# Side-chain choices for a nanobody against a bacterial ABM domain protein

The target is a bacterial ABM domain-containing protein. Its binding site is largely helical, with neighbouring strands and loops, and mixes hydrophobic and charged side chains. The binder is a 122-residue nanobody.

Target sequence: MIVIAGWIELDPIKRDQGLIDAKPYIDAALEEPGCRAYTWTADVQVSNRIWVYELWDDEDSLAFHFAEAPYKDMGAHLGICGITGSEISKFRVDLEEPVYDPTGTPRADFFTA

Starting binder: QVQLVETGGGLVQPGGSLRLSCTASGFTLSEYDLYWVRQAPGKGLEWLSGIYVGDDDESYARSVKGRFTISRDNAKNTLYLQMNSLQPDDTAVYFCVKRTSDFYGVLGTFYWGQGTQVTVSS

Predicted structure:
């Protein structure tokens, strides 16, 4: 399981419309095999920033995404809007569990393994 | 030495058609992602269409899908945009664009032609 998380920055004047116009590419990515989440969200506090969160089943599903039109079209669209910065990483997940235990207590430790 | 030159713009009536050409020199078109982009008067840049390295896959923005067709002739090192059913809102300067780096690698990503004017009016 792979998490992709980070941010990109656009021209602040173009950010909101750029995200609205990106909807077809987001919808298409969500239809891809092994895509569990594909989210591009405006930062309310930083007007030029978009937060990115994606969740993929495995390396094969992510490699498929990188080869397909929705990824390339998003890159074309946002690139022409004017990307001014980015910091995006991938994380290989070996354990996923709830933040809260069965008693409703938040846990910083991993407690199901 | 890298050059992109657009031709084929002009005046056309609503409902008409035009074919834009973009001839490249100094590099091989088929090795790069290529776009058509336009800028209408007083508006920002709008990505319209792309043709991508390693396949014949073509992609279109929703505003032009079904009306515009991107294509490439590798023997002539030339990119085309066939524009059908043109409307006044399609009036813009049209640019051929070469992408030089990955989507997540941000700076210095594009090389632009000089543009060709398309005017749609009755």

All structures and binding effects here are predictions, not measurements. Numbering is sequential along each chain, with no antibody scheme, and residues are the binder's unless marked as the target's. Each variant is built on and compared with the current lead, initially the starting binder, and only improvements carry forward.

## 1. Thr28 to Leu

Thr28, in CDR1, has no steady target contact. Would leucine make predicted binding weaker or stronger?

Result: Probably neither. Leucine also makes no lasting contact, which likely explains the tie.

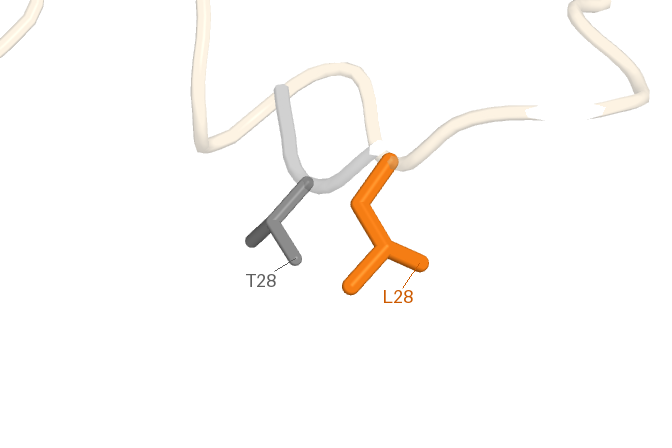
Thr28 to Leu, old side chain gray and new orange, with no target residues (blue in other close-ups) near enough to draw. Dashes in these pictures mark polar contacts in a single prediction; the text follows the consensus of the predictions, so the two can differ.

## 2. Tyr52 to Gln and Val106 to Met

Tyr52 in CDR2 lies against target Lys72 and hydrogen-bonds to target Asp73; Val106 in CDR3 touches target Ile83. Are these substitutions expected to cost any binding?

Result: Yes, predicted binding falls sharply. No reliable pose emerges. Losing the tyrosine ring may matter, but either substitution could be responsible.

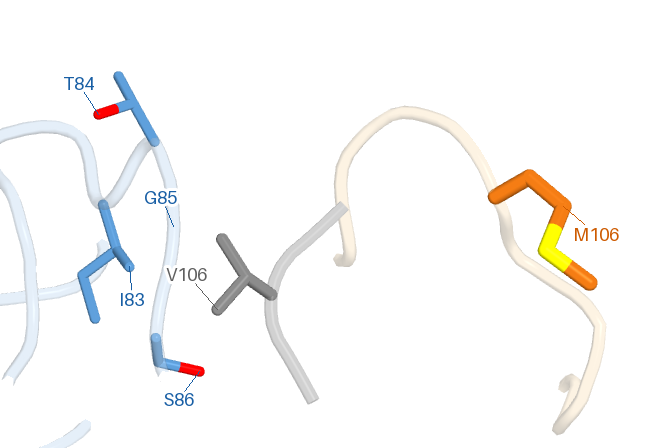
Val106 to Met, overlaid on the earlier pose beside target Ile83 through Ser86.

## 3. Tyr52 to Phe and Phe103 to Leu

Tyr52 hydrogen-bonds to target Asp73, while CDR3's Phe103 occupies a hydrophobic pocket of target Trp40, Tyr71, Met74, Gly75, Leu78 and Ile83. Is this variant predicted to bind worse?

Result: Yes, it is expected to bind far worse. Its placement is uncertain. The missing hydroxyl, reduced pocket filling or both may be responsible.

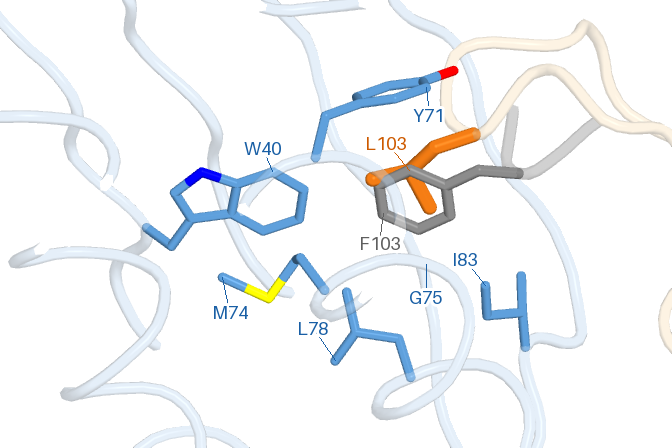
Phe103 to Leu among target Trp40, Tyr71 and Met74.

## 4. Ser59 to Tyr and Arg99 to Ser

Ser59 in CDR2 hydrogen-bonds to target Asp73, and Arg99 in CDR3 to the backbone of target Gly75. Does replacing them strengthen the predicted hold?

Result: No, modelled binding is much weaker. There is no dependable pose. Tyrosine may crowd a site that suits serine, while serine may lack arginine's reach.

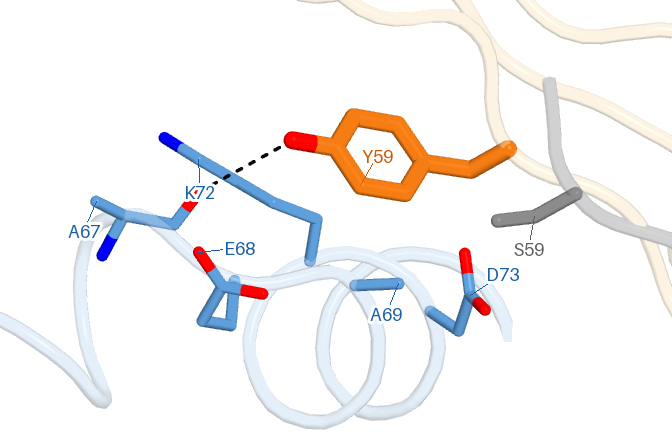
Ser59 to Tyr near target Lys72 and Asp73.

## 5. Asp55 to Gly and Phe103 to Thr

Asp55 in CDR2 has no steady target partner; Phe103 fills the pocket. What happens to predicted target engagement?

Result: Probably far weaker engagement. The binder cannot be placed reliably. Small, polar threonine plausibly underfills the pocket, though glycine could also loosen CDR2.

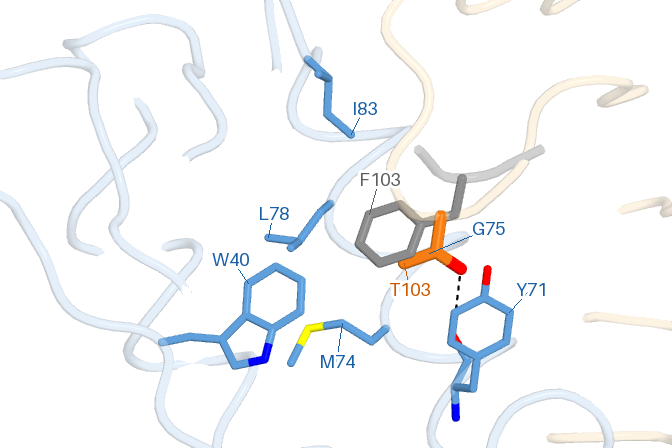
Phe103 to Thr among target Trp40, Leu78 and Ile83.

## 6. Asp102 to Phe and Phe110 to Ile

In CDR3, Asp102 makes no consistent contact, while Phe110 rests on target Gly79 and Ile80. Is this variant predicted to bind more weakly or more strongly?

Result: Much more weakly, most likely. The pose is unresolved. Branched isoleucine may cover the helix less well than a flat ring, but its effect is not isolated.

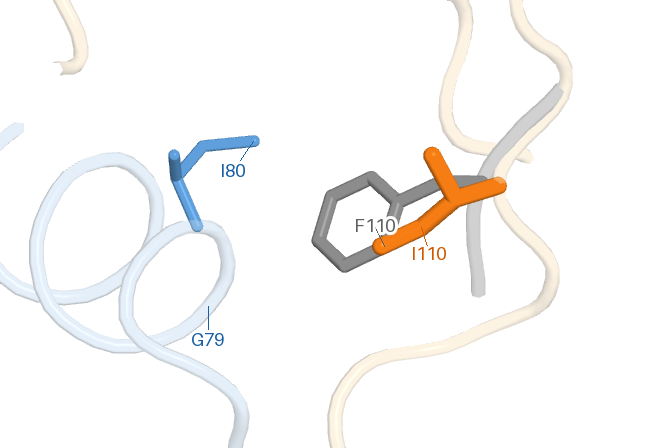
Phe110 to Ile, overlaid on the earlier pose beside target Gly79 and Ile80.

## 7. Tyr52 to Gln and Tyr104 to Ile

Tyr52 meets target Lys72 and Asp73; Tyr104 in CDR3 touches target Tyr71 and Ile88. Does replacing both rings cost anything?

Result: Yes, a large loss of binding is predicted. No trustworthy pose remains. Variants 2, 3 and 7 all lack Tyr52 and fare badly, though each also carries another substitution.

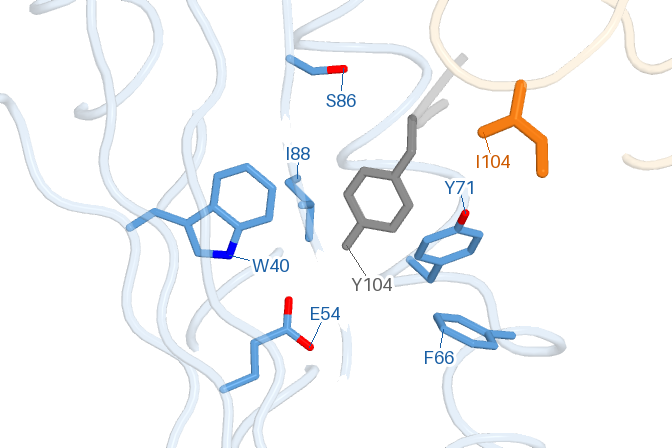
Tyr104 to Ile, overlaid on the earlier pose near target Tyr71 and Ile88.

## 8. Val106 to Trp

Val106 touches only target Ile83. Should the much larger tryptophan make predicted binding worse?

Result: No, binding is expected to improve, and this becomes the current lead. Trp106 reaches target Ile8, Trp40, Tyr71, Met74, Gly75, Leu78 and Ile83, and hydrogen-bonds to that tyrosine. Its broad ring probably buries pocket surface that valine cannot reach.

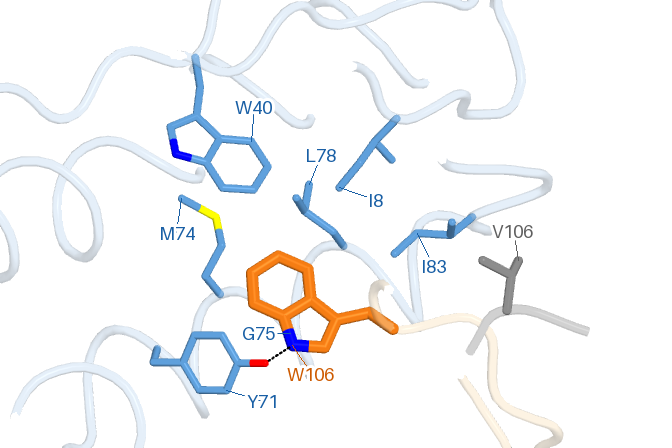
Val106 to Trp near target Trp40 and Tyr71, with the old binder overlaid on the new pose.

## 9. Tyr35 to Ile

Tyr35 in CDR1 sits against target Ala76 and Ile80. Is isoleucine expected to strengthen the hold?

Result: No, predicted binding gets far weaker. The binder has no settled placement. Hydrophobicity alone seems insufficient here; tyrosine's reach or flat shape may be needed.

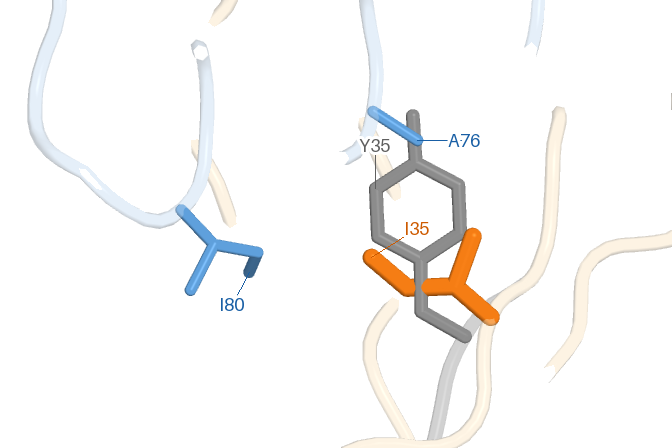
Tyr35 to Ile beside target Ala76 and Ile80.

## 10. Arg99 to Leu and Trp106 to Met

Arg99 bonds to the backbone of target Gly75, and Trp106 fills the pocket. How does predicted engagement respond?

Result: It probably weakens greatly. The complex is not modelled with confidence. Leucine's side chain cannot hydrogen-bond and methionine offers less surface than tryptophan, so either could contribute.

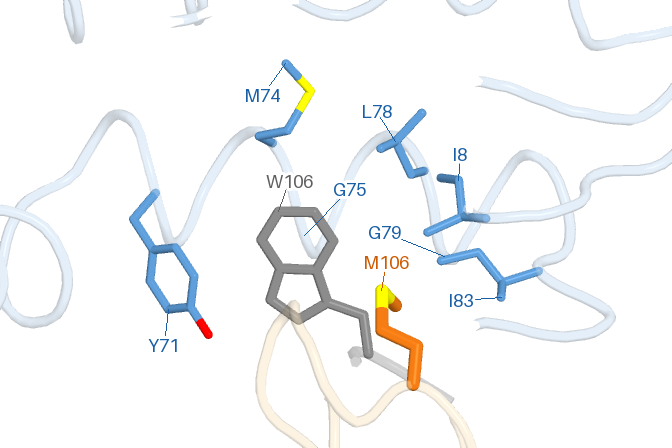
Trp106 to Met among target Tyr71, Met74 and Ile83.

## 11. Asp55 to Phe

Asp55 lacks a steady target contact. Would phenylalanine make computed binding weaker or stronger?

Result: Stronger, most likely, and Phe55 joins Trp106 in the current lead. The ring lies against target Ala67, Glu68, Ala69 and Lys72. Asp33 gains a salt bridge to target Lys72, while Trp106 loses touch with target Ile8 and Leu78. The added contacts probably outweigh those losses, and removing a negative charge near target Glu68 may help.

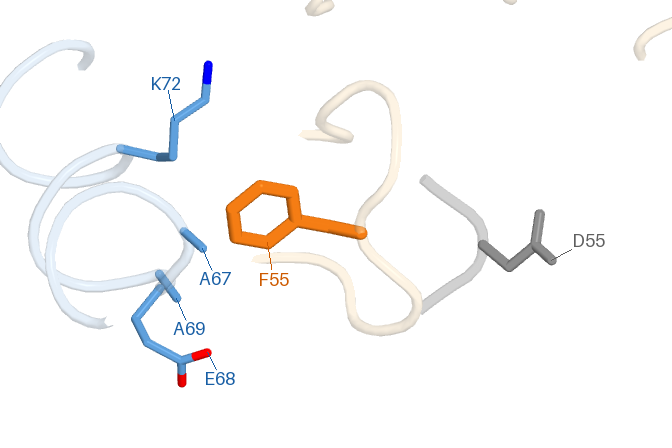
Asp55 to Phe near target Glu68 and Lys72, with the old binder overlaid on the new pose.

## 12. Gly105 to Phe

Gly105 in CDR3 only grazes target Ser86. Is adding a ring expected to cost any binding?

Result: No, predicted binding holds level, so the current lead stays. Phe105 meets target Tyr71 and Gly75, and Trp106 adds target Ile88. With tryptophan already in the pocket, another ring may have little to add.

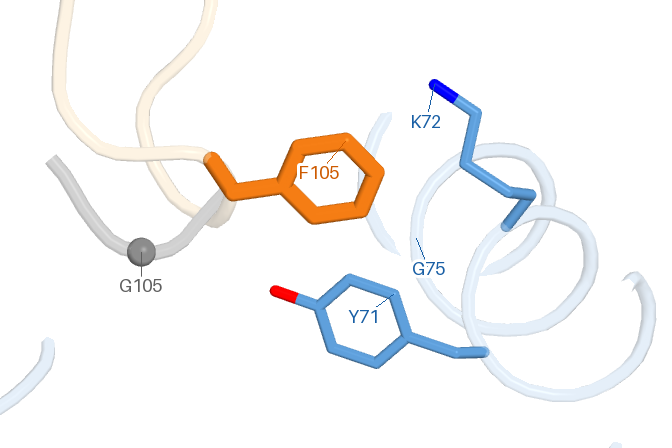
Gly105 to Phe beside target Tyr71, Lys72 and Gly75.

## 13. Asp33 to Trp

Asp33 in CDR1 forms the salt bridge with target Lys72. Is the tryptophan variant expected to bind worse?

Result: Yes, far worse by prediction. No credible pose is found. Tryptophan removes the complementary charge and adds bulk, either of which could disrupt this site.

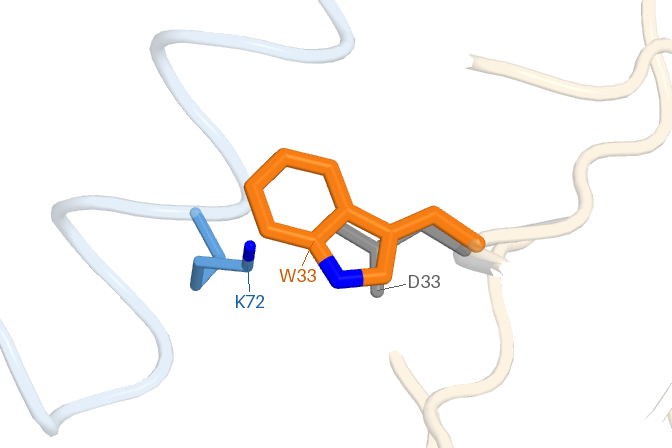
Asp33 to Trp, overlaid on the earlier pose beside target Lys72.

## 14. Tyr52 to Gly

Tyr52 leans on target Lys72 and hydrogen-bonds to target Asp73. Does glycine tighten the predicted hold?

Result: No, computed binding drops steeply. The pose becomes uncertain. This substitution isolates position 52 and suggests that its packing, hydrogen bond or support of the loop matters greatly.

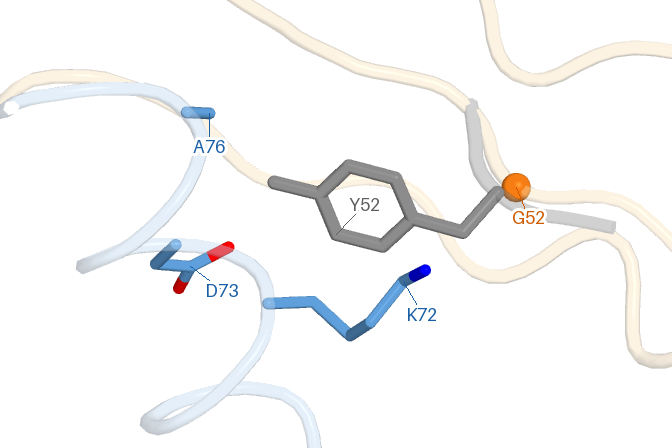
Tyr52 to Gly, overlaid on the earlier pose near target Lys72, Asp73 and Ala76.

## 15. Gly105 to Phe and Trp106 to Val

Gly105 brushes target Ser86; Trp106 occupies the pocket and hydrogen-bonds to target Tyr71. What follows for predicted engagement?

Result: Probably stronger engagement, making this the current lead. Phe105 takes over the pocket, contacting target Trp40, Tyr71, Met74, Gly75, Leu78 and Ile83, with a backbone hydrogen bond to target Ser86. Val106 merely skims target Ile83 and Ser86. Tyr104 gains target Lys72 and Gly75, while Arg99 loses its hydrogen bond.

Variant 12 differs only in retaining Trp106, so the smaller valine likely helps by making room for Phe105.

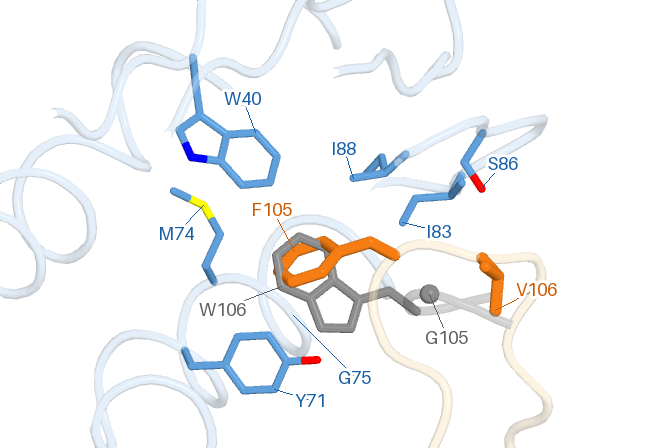
Gly105 to Phe and Trp106 to Val near target Trp40, Tyr71 and Ser86.

## 16. Tyr104 to Arg and Phe105 to Gly

Tyr104 covers target Tyr71, Lys72 and Gly75, and Phe105 fills the pocket. Is this variant expected to bind more weakly or more strongly?

Result: Far more weakly, most likely. Its placement is unreliable. Glycine may leave the pocket underfilled and arginine may repel target Lys72, but the effects cannot be separated.

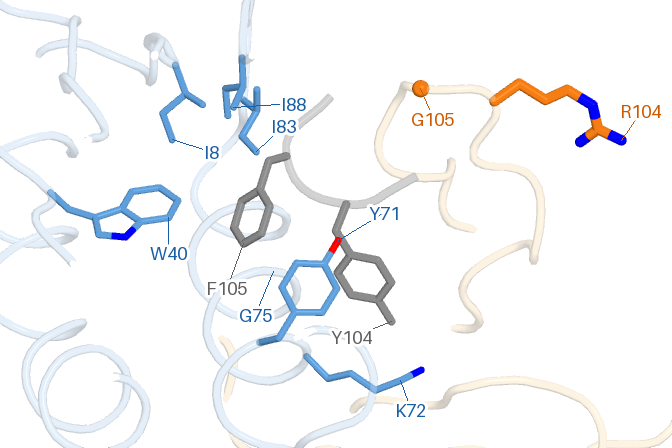
Tyr104 to Arg and Phe105 to Gly, overlaid on the earlier pose near target Trp40, Tyr71 and Lys72.

## 17. Phe110 to Trp

Phe110 rests on target Gly79 and Ile80. Does a larger ring cost anything?

Result: Yes, the predicted loss of binding is large. Trp110 touches the same residues, so the contacts do not explain the drop.

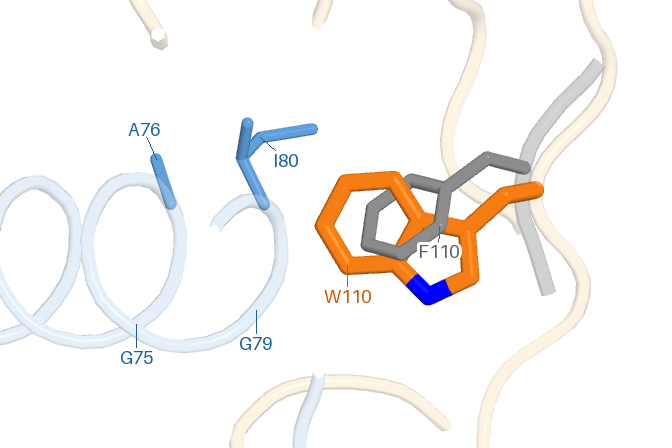
Phe110 to Trp beside target Gly79 and Ile80.

## 18. Leu107 to Phe

Leu107 in CDR3 lies against target Thr84. Is the phenylalanine variant predicted to bind worse?

Result: No, about the same is expected, and leucine stays. Phe107 only brushes target Ile83 and Thr84, suggesting that the ring finds little extra surface to bury.

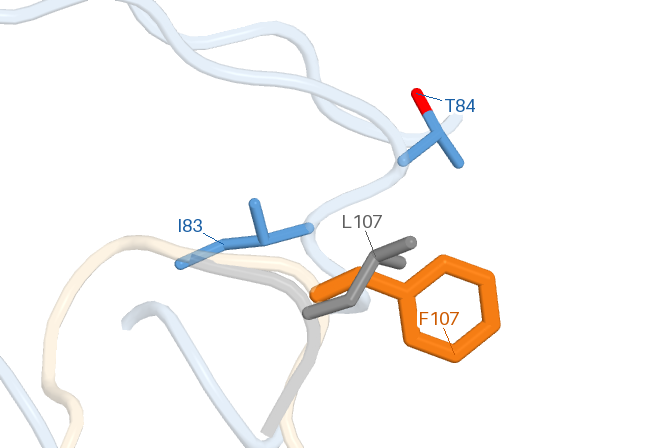
Leu107 to Phe beside target Ile83 and Thr84.

## 19. Tyr104 to Phe

Tyr104 contacts target Tyr71, Lys72 and Gly75. Does removing its hydroxyl strengthen the predicted hold?

Result: No, modelled binding is far weaker. Phe104 keeps target Tyr71 and Gly75 but loses target Lys72, while Phe105 adds target Ile88. The hydroxyl appears important, although these small contact changes hardly explain so large a loss.

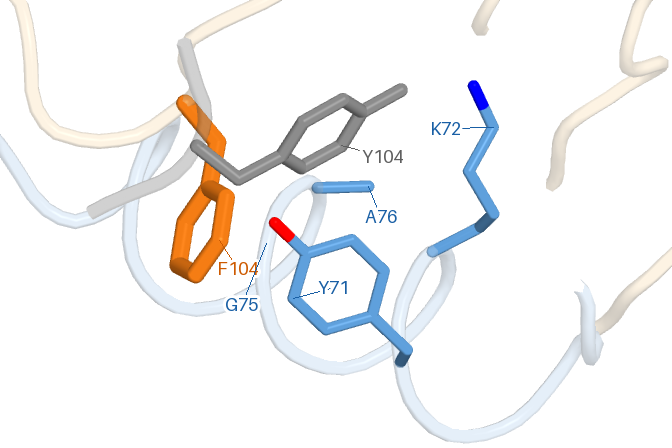
Tyr104 to Phe near target Tyr71, Lys72 and Gly75.

## The best design and what this target wants

Variant 15 ranks highest, with far better predicted binding than the start. Its net substitutions are Asp55 to Phe and Gly105 to Phe, and its interface is modelled with confidence.

Final binder: QVQLVETGGGLVQPGGSLRLSCTASGFTLSEYDLYWVRQAPGKGLEWLSGIYVGFDDESYARSVKGRFTISRDNAKNTLYLQMNSLQPDDTAVYFCVKRTSDFYFVLGTFYWGQGTQVTVSS

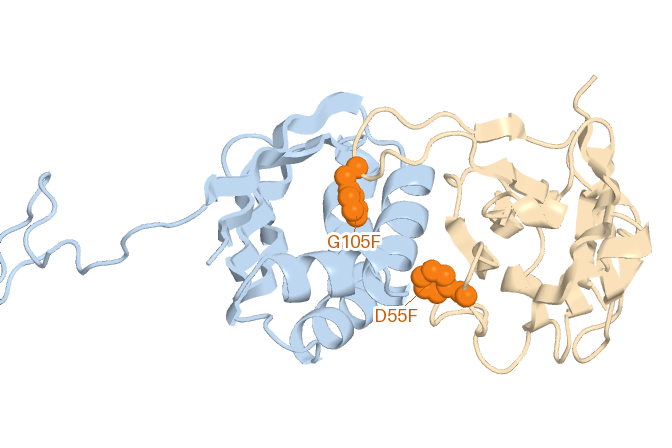
The final complex, target pale blue and binder pale orange, with side chains differing from the start as orange spheres.

The predictions favor a well-seated aromatic ring in the pocket around target Trp40, Tyr71 and Met74. Phe103 supplies it initially, but the best arrangement uses Phe105 beside a small Val106.

Around target Lys72 and Asp73, they favor packing combined with polar partners: aromatic Phe55, negatively charged Asp33, and tyrosines at 52 and 104. Ser59 adds a hydrogen bond, though it is never tested alone. Around target Ile80, they favor the rings of Tyr35 and Phe110, alongside the untested framework residues Val37, Trp47 and Trp112.

The predictions disfavor shrinking Tyr35 or Tyr52, trading Asp33 for neutral bulk, enlarging Phe110 or removing the Tyr104 hydroxyl. Extra hydrophobic bulk at 28 or 107, where it meets little or no target surface, brings no predicted gain.